The target was an ArsR family transcriptional regulator from Methylobacteriaceae.

Target sequence: MNDDAALSMLVALAQETRLAVLLTLLRHLPDGVSAGRLAEAVGCAPSTLSFHVQHLAGAGLVRSHRQAQSVVYFAVPDTVGGLTTFLTRECCQGRPESCGLPPVGRMTQGQGCS

Starting antibody Fv, with heavy (HC) and light (LC) chains each numbered sequentially: VH: EVQLQQSGPELVKPGASVKMSCKASGYFSEYSYMHWVKQKPGQGLEWIGYILAAIDKVKYNEKFKGKATLTSDKSSSTAYMELSSLTSEDSAVYYCARKNDFDYWGQGTLVTVSA VL: DIVMTQSPATLSVTPGDRVSLSCRASQSIYDDLHWYRQKSHESPRLLIKYASKLFSGIPSRFSGSGSGSDFTLSINSVEPEDVGVYYCQNNYRSPYTFGSGTKLEIK

Predicted structure:
């Protein structure tokens, strides 16, 4: 993931409703959340939800799936993992503990620097 | 299905300018990058630049600064590229491609520069 | 600028063959490498993103491997529809440069 990809994701997340949407979807993985339930969970109108989700999807953070006559939304785990790696990889090339990460030699794979 | 519909071919004279469009059908967001790529006949691909409408950000390959100008119209989900001071070296197919992973491409716009 | 070097320039194969296409970056780009196929008179199509992640709708006979500066696209059983030019792309830093391509032909 490059700086430009990370920038668009950070810009898309710099809004309270969009942040709440992403966090809600992450909690439900590997399952999705229907548009109606998601709007209810974050406390916004369905049209407001649709607007915010379109922007998260544009940044690659959310994916949709049509199921019958409803839409189900999913967080994209690889994109979130990619952003996490992007934010930490400079520390992983030096001293991971400087960013509050575990030392390289004692950790399980995927829980910091790998 | 996501489609990027580009404007039709252009036949232009040296020294002129041309402005082409790339319109997203269906789902499009100002938080998505739109990239532009040049391909001369029988040759490879050359990245020109991108626009990110959400923050009015444009980035150019240094090779195309002063040649290409990227803009967008959020209300119509359309990105534009203008090429100025055309020469025969500008004769190519120009593609738009969306998002930072270039996941979908337009059909291309052929620009032919001839005297 | 990051230079992307692809080899071979042309690869002639028989349907059913397993093939490997090479891409080398002039510096480490981690896994920020994409692969595309361009069929004659068509736009490029994304095949593999981030060196090894198969794009949605792409047949599973395609796979990617490598990291750092050396990358490989593999097709485990070539089909006639796989004819075209394959490009790798640096997606690590702008300018987002492409390799010169590998042309895949059927004998």
């Amino acid at each position: 993931m490059n700086d430009d990809a990370a920038l668009s994701m950070l810009v898309a997340l710099a809004q309270e409703t969009r942040l709440a949407v992403l966090l809600t979807l992450l909690r439900h993985l590997p399952d999705g959340v229907s548009a109606g339930r998601l709007a209810e969970a974050v406390g916004c109108a369905p049209s407001t939800l649709s607007f915010h989700v379109q922007h998260l999807a544009g940044a690659g953070l959310v994916r949709s799936h049509r199921q019958a006559q409803s839409v189900v939304y999913f967080a994209v785990p690889d994109t979130v993992g990619g952003l996490t790696t992007f934010l930490t990889r400079e520390c992983c090339q030096g001293r991971p503990e400087s960013c509050g990460l575990p030392p390289v030699g004692r950790m399980t794979q995927g829980q910091g620097c790998s | 299905e996501v489609q990027l519909q580009q404007s039709g071919p252009e036949l232009v004279k040296p020294g002129a300018s041309v402005k082409m469009s790339c319109k997203a059908s269906g789902y499009f967001s100002e938080y998505s990058y739109m990239h532009w790529v040049k391909q001369k006949p029988g040759q490879g691909l050359e990245w020109i630049g991108y626009i990110l409408a959400a923050i009015d950000k444009v980035k150019y390959n240094e090779k195309f600064k002063g040649k290409a100008t990227l803009t967008s119209d959020k209300s119509s989900s359309t990105a534009y590229m203008e090429l100025s001071s055309l020469t025969s070296e500008d004769s190519a197919v120009y593609y738009c491609a969306r998002k930072n992973d270039f996941d979908y491409w337009g059909q291309g716009t052929l620009v032919t520069v001839s005297a | 600028d990051i230079v992307m070097t692809q080899s071979p320039a042309t690869l002639s194969v028989t349907p059913g063959d397993r093939v490997s296409l090479s891409c080398r970056a002039s510096q480490s780009i981690y896994d920020d490498l994409h692969w595309y196929r361009q069929k004659s008179h068509e736009s490029p199509r994304l095949l593999i993103k981030y060196a090894s992640k198969l794009f949605s709708g792409i047949p599973s006979r395609f796979s990617g491997s490598g990291s750092g500066s050396d990358f490989t696209l593999s097709i485990n059983s070539v089909e006639p529809e796989d004819v075209g030019v394959y490009y790798c792309q640096n997606n690590y830093r702008s300018p987002y440069t492409f390799g010169s391509g590998t042309k895949l032909e059927i004998k």

All structures and binding effects described here were computed rather than measured.

The outcome of the first step, HC S32A with LC Y30R, was a predicted stabilization of the complex. In CDR-H1, Ala32 still lay against target Gly58 but lacked the serine's hydrogen bond to its backbone. In CDR-L1, Tyr30 had hydrogen-bonded to target Gln93, whereas Arg30 rested against target Arg89. Losing two hydrogen bonds and bringing like charges together did not explain the gain, but the pair became the current lead.

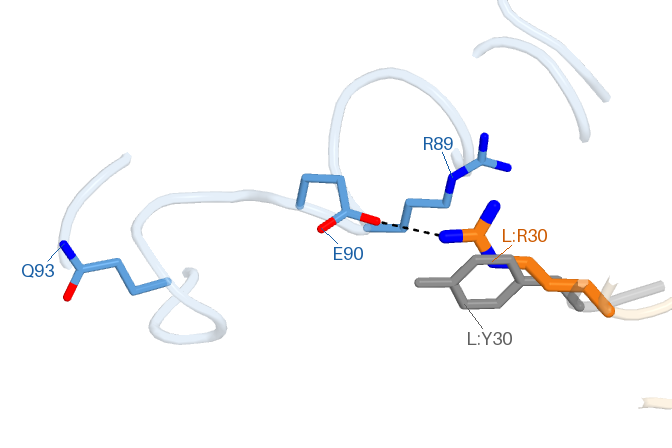
LC Y30R is shown near target Arg89, Glu90 and Gln93, with the old side chain gray, the new one orange and target residues blue. Dashes in these pictures mark polar contacts in a single prediction; a bond that most other predictions lack is treated as absent in the text.

The model suggested that HC Y27I with LC Y50V left affinity about where it was. HC Ile27 packed against target Gln54 as the tyrosine had, while LC Val50 gave up only a glancing touch on target Met1. Neither aromatic ring seemed essential, and the current lead was retained.

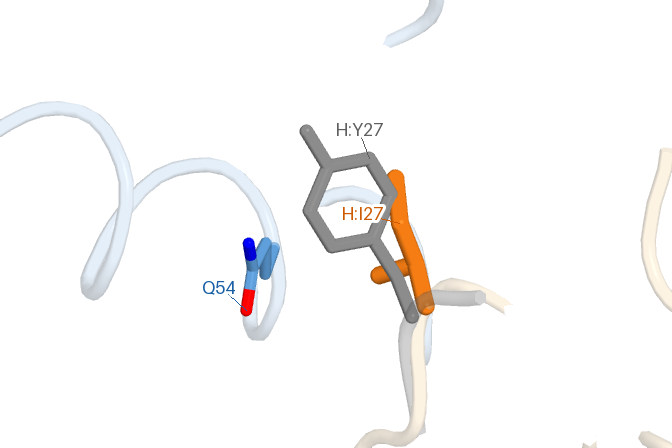
HC Y27I is shown beside target Gln54.

The binder was next altered by HC Y31F and HC Y50W, and its predicted grip loosened. Phe31 kept the packing against target Val11, Ala12, Arg18 and His55 but had no hydroxyl to hydrogen-bond with Arg18. In CDR-H2, Trp50 preserved both the packing and the hydrogen bond at target Asp4, although nearby HC Ile55 and Lys57 lost touch with target Leu7. Either the missing hydroxyl or the bulkier ring could have been responsible, and neither was kept.

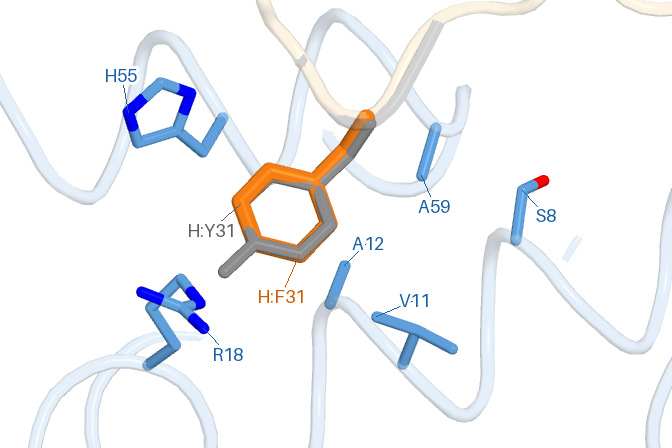
HC Y31F is shown among target Val11, Ala12, Arg18 and His55.

HC Y31L with HC I55V was a large predicted regression from the current lead. The variant could not be placed reliably on the target, so its contacts were unknown. The replacements removed the ring and hydroxyl of Tyr31 and shortened Ile55, which had covered target Leu7 and Val11. Trimming two side chains that shared Val11 may have left that hydrophobic patch poorly covered.

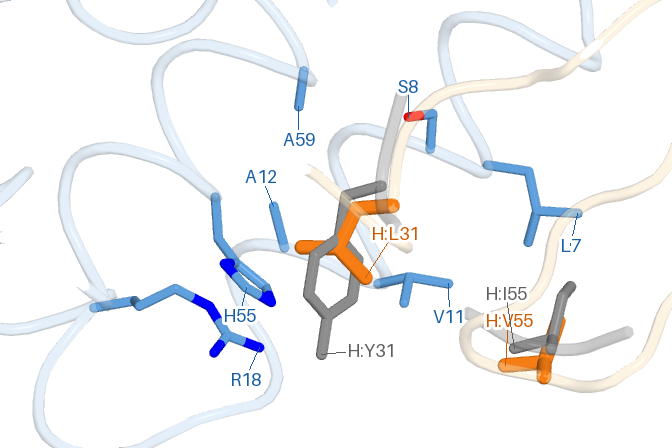
HC Y31L and I55V are shown near target Leu7, Val11, Arg18 and His55.

The bottom line on HC F28S with HC D101E was improved predicted binding. Phe28 had only brushed target Gln54, whereas Ser28 packed against it and hydrogen-bonded to target His55, taking over contacts from HC Tyr27 and Ser29. HC Tyr31 lost its packing on target Arg18, and LC Tyr50 settled against target Met1. Neither acidic residue at HC 101 made a steady contact. A small polar side chain plausibly suited the Gln54 and His55 surface, though its effect was not isolated. Both replacements joined the current lead.

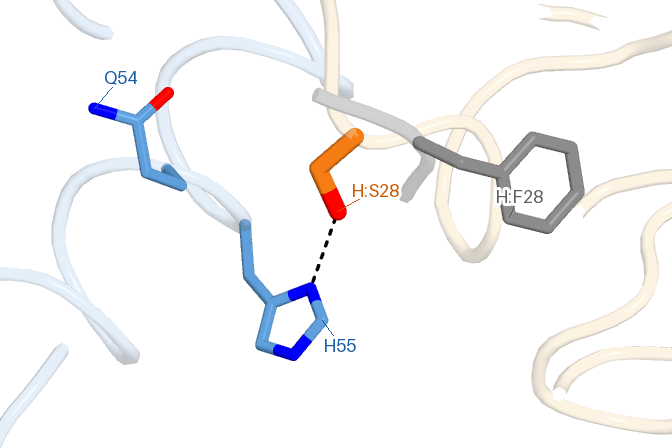
HC F28S is shown beside target Gln54 and His55.

Incorporating HC Y31F and HC N100R was predicted to reduce affinity sharply, and no dependable binding arrangement emerged. Tyr31 had hydrogen-bonded to target Arg18, while Asn100 in CDR-H3 had hydrogen-bonded to target Asn2 and packed against Ala5. Phenylalanine could not supply the first bond, and a long, charged arginine may have fitted poorly where a compact amide had been.

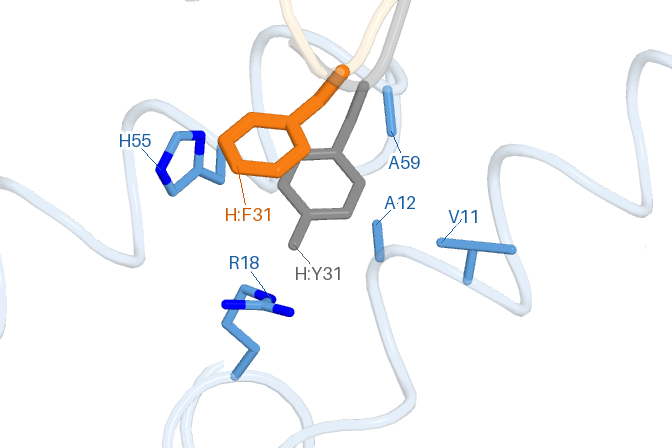
HC Y31F, with the variant laid onto the earlier design's pose, is shown near target Val11, Ala12, Arg18 and His55.

The outcome of HC N100S with LC Y92R was a strong predicted destabilization, again without a trustworthy model of the complex. LC Tyr92 in CDR-L3 had only grazed target Asn2, whereas HC Asn100 had bonded to it. With both a longer and a shorter substitute faring badly, asparagine's reach looked important, though each had come with another replacement.

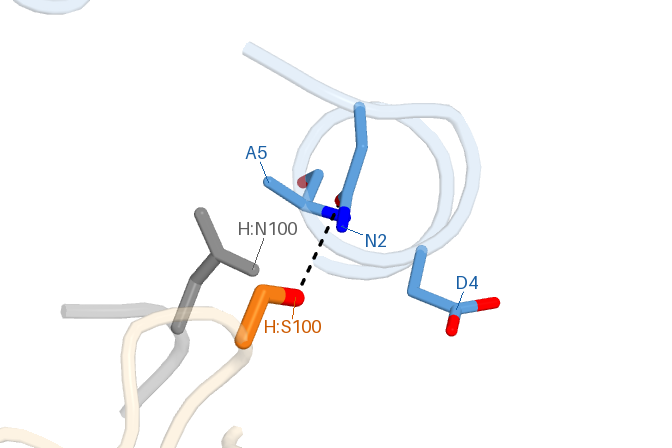
HC N100S is shown near target Asn2, Asp4 and Ala5.

The model suggested that HC Y33W with HC K99T left affinity lower than before. Tyr33 had packed against target Asp4 and Ser8 and hydrogen-bonded to the Asp4 backbone. Trp33 added packing on Ala5 but lost that bond, and Thr99 gave up the lysine's faint contacts around target Gly58. HC Ser28 also lost its bond to target His55, and HC Tyr31 its contact with Ala12. The larger ring may have nudged CDR-H1 out of position.

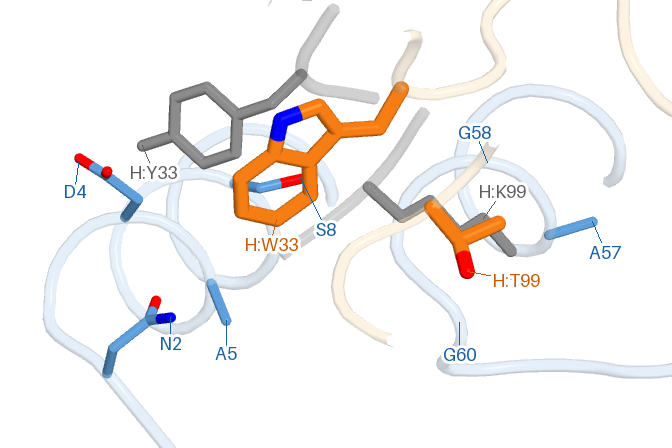
HC Y33W and K99T are shown near target Asp4, Ala5, Ser8 and Gly58.

When the binder was altered by HC Y31H and HC K99F, its modelled grip loosened. His31 kept the packing on target Val11, Ala12 and His55 but hydrogen-bonded to His55 instead of Arg18. Phe99 packed against target Gly58, and LC Arg30 gained a salt bridge to target Glu90. These additions were not enough, perhaps because the shorter histidine no longer reached Arg18.

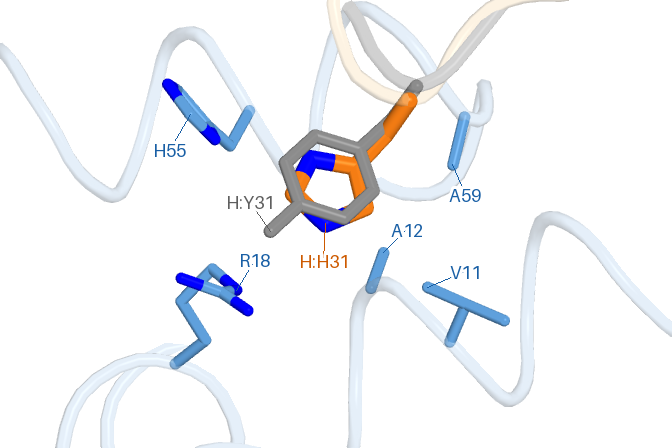
HC Y31H is shown among target Val11, Ala12, Arg18 and His55.

HC S28F with LC R30Y, which restored two starting residues, was a predicted regression from the current lead. Phe28 lost the serine's contacts with target Gln54 and His55, although HC Tyr27 returned to Gln54. LC Tyr30 left target Arg89 and only skimmed Gln93. This supported the earlier changes at these positions without separating their contributions.

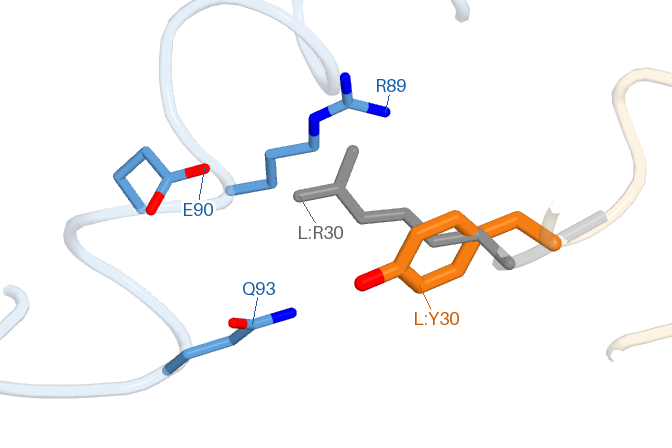
LC R30Y is shown near target Arg89, Glu90 and Gln93.

The bottom line on HC Y33L with HC K99S was greatly improved predicted binding. Leu33 kept the packing on target Asp4 and Ser8 without the tyrosine's backbone hydrogen bond, and Ser99 made no lasting target contact. HC Lys59 added packing against Asp4, while LC Asp32 lost its packing on target Met1. Smaller side chains may have let the target helix seat more comfortably, but the contacts did not explain so large a gain or show which replacement produced it. This variant became the current lead.

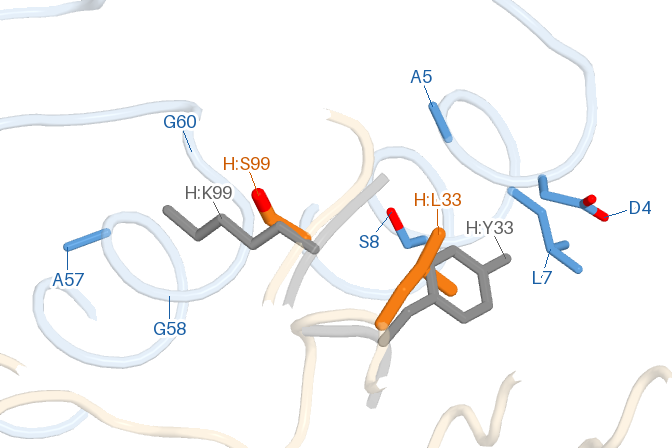
HC Y33L and K99S are shown near target Asp4, Ser8 and Gly58.

Incorporating HC A32I and LC Y96W was expected to reduce affinity greatly. Ile32 packed against target Gly58 and Ala59, where alanine had by now only brushed Gly58. In CDR-L3, Trp96 packed against target Asn2 and Asp4 but lost the hydrogen bonds that tyrosine had made to both. The extra packing apparently could not repay those bonds, and isoleucine may also have crowded its site.

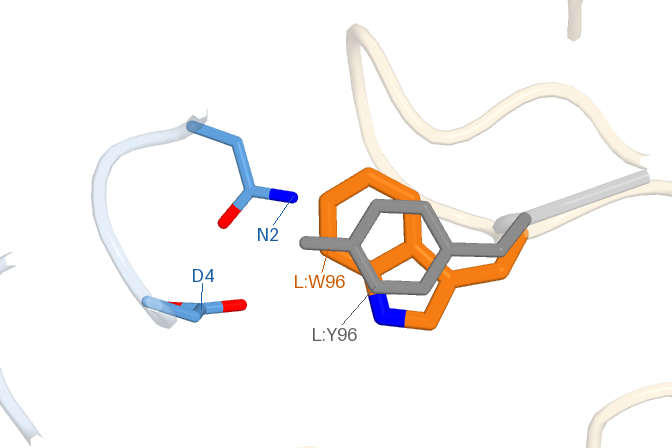
LC Y96W is shown beside target Asn2 and Asp4.

The outcome of HC E30S with HC A32S was a complex of essentially unchanged predicted stability, so the current lead stayed. Ser30 gave up a marginal contact with target His55, and Ser32 skimmed target Gly58 as alanine had. This tolerance hinted that the first step had owed more to LC Arg30 than to HC Ala32.

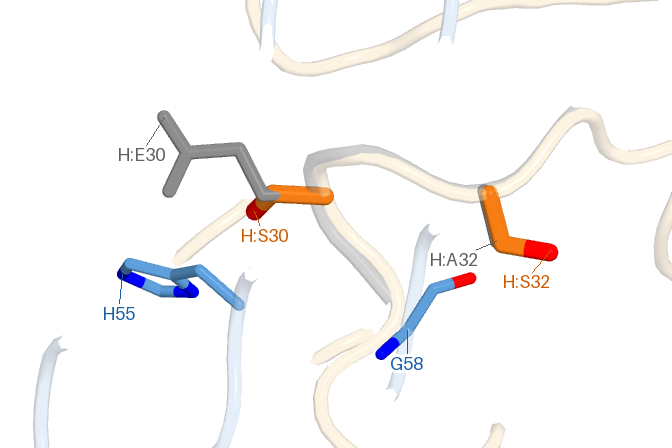
HC A32S and E30S are shown near target His55 and Gly58.

The model suggested that HC Y31H with LC R30Y lowered affinity. His31 again bonded to target His55 and lost Arg18, while HC Ser28 ceded its Gln54 and His55 contacts to its neighbors. LC Tyr30 kept the packing on target Arg89 and gained a hydrogen bond to Glu90. That exchange looked harmless, so suspicion fell on CDR-H1, though LC Tyr30 had also featured in an earlier decline.

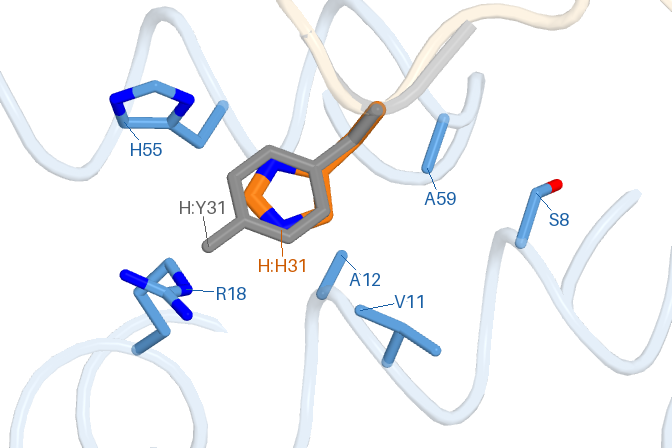
HC Y31H is shown among target Val11, Ala12, Arg18 and His55.

The binder was then altered by LC R30L and LC Y96E, which loosened its predicted grip. Leu30 hardly reached target Arg89. Glu96 lost the tyrosine's bonds to target Asn2 and Asp4 and put a negative charge beside Asp4, a likely source of repulsion. The LC Asn91 side-chain bond to Asn2 and the LC Lys53 salt bridge to target Asp78 also disappeared.

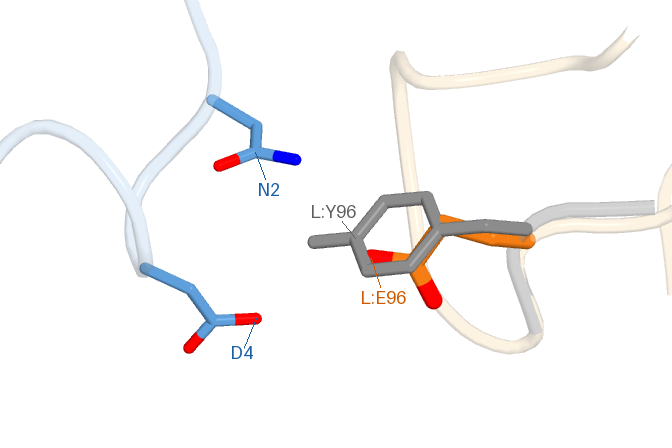
LC Y96E is shown beside target Asn2 and Asp4.

HC A32S with HC L33F was a predicted regression from the current lead. Ser32 regained a hydrogen bond to the target Gly58 backbone, and Phe33 added target Ala5 to the leucine's contacts. However, HC Tyr31 lost its packing on target Val11 and Ala12, and HC Ser28 its bond to His55. Since Ser32 had been tolerated before, the ring was the likelier cause, echoing the disturbance seen with Trp33.

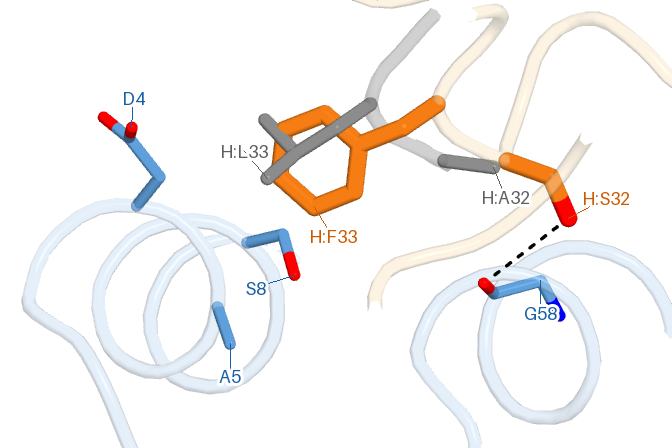
HC L33F and A32S are shown near target Asp4, Ala5, Ser8 and Gly58.

The bottom line on HC Y31F with HC L33R was much poorer predicted binding. Phe31 lost both packing and hydrogen bonding at target Arg18. Arg33 hydrogen-bonded to target Ser8 and the Asp4 backbone, but lost the packing on Ser8 and formed no salt bridge. Confining a charge without a partner may have compounded the loss at Arg18.

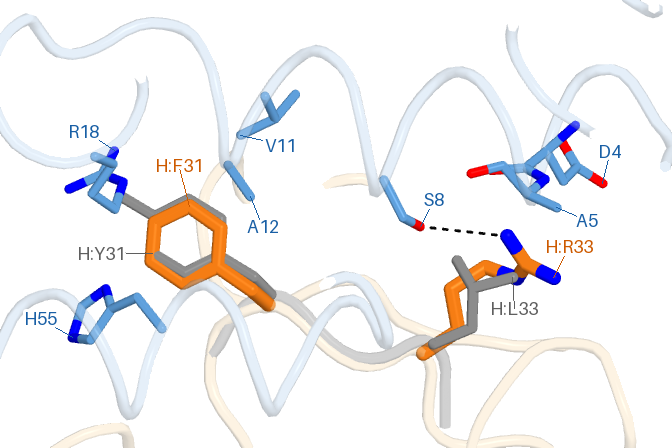
HC Y31F and L33R are shown near target Asp4, Ser8, Arg18 and His55.

The best design overall carried HC F28S, S32A, Y33L, K99S and D101E together with LC Y30R. It had a confidently modelled interface and was predicted to bind far better than the starting antibody.

Final sequence: VH: EVQLQQSGPELVKPGASVKMSCKASGYSSEYALMHWVKQKPGQGLEWIGYILAAIDKVKYNEKFKGKATLTSDKSSSTAYMELSSLTSEDSAVYYCARSNEFDYWGQGTLVTVSA VL: DIVMTQSPATLSVTPGDRVSLSCRASQSIRDDLHWYRQKSHESPRLLIKYASKLFSGIPSRFSGSGSGSDFTLSINSVEPEDVGVYYCQNNYRSPYTFGSGTKLEIK

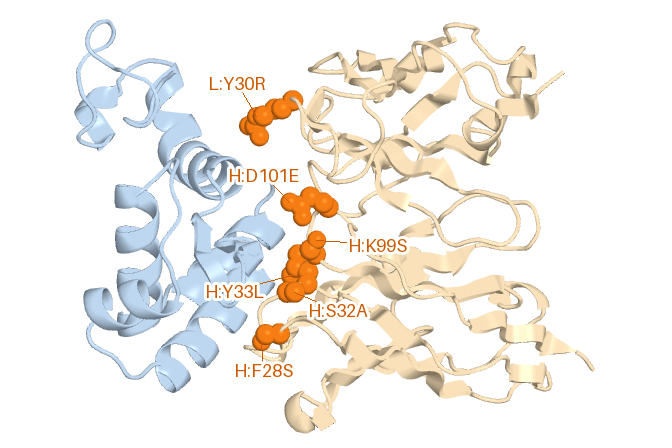
The whole final complex is shown with the target pale blue, the binder pale orange and the side chains that differ from the start as orange spheres.

The predictions favored precise polar partners for the target's N-terminus. Target Asn2 was held by HC Asn100, LC Asn91 and LC Tyr96, and target Asp4 by hydrogen bonds from HC Tyr50 and LC Tyr96 and a salt bridge from HC Lys59. LC Asp32 and Tyr50 met target Met1, while LC Lys53 paired with target Asp78.

Along target Leu7, Ser8 and Val11, the predictions favored aliphatic packing from HC Leu33, Leu52, Ile55 and the stem of Lys57. They consistently preferred tyrosine at HC 31, whose ring covered target Val11, Ala12 and His55 while its hydroxyl reached Arg18. Small residues suited HC 28 and 32, serine at HC 99 accompanied the largest gain, and arginine was preferred at LC 30 for reasons the contacts left unclear.

Because replacements always came in pairs, each preference remained an inference. The predictions weighed against replacing HC Tyr31, HC Asn100 or LC Tyr96, placing an aromatic or arginine side chain at HC 33, adding bulk at HC 32, and bringing a negative charge close to target Asp4.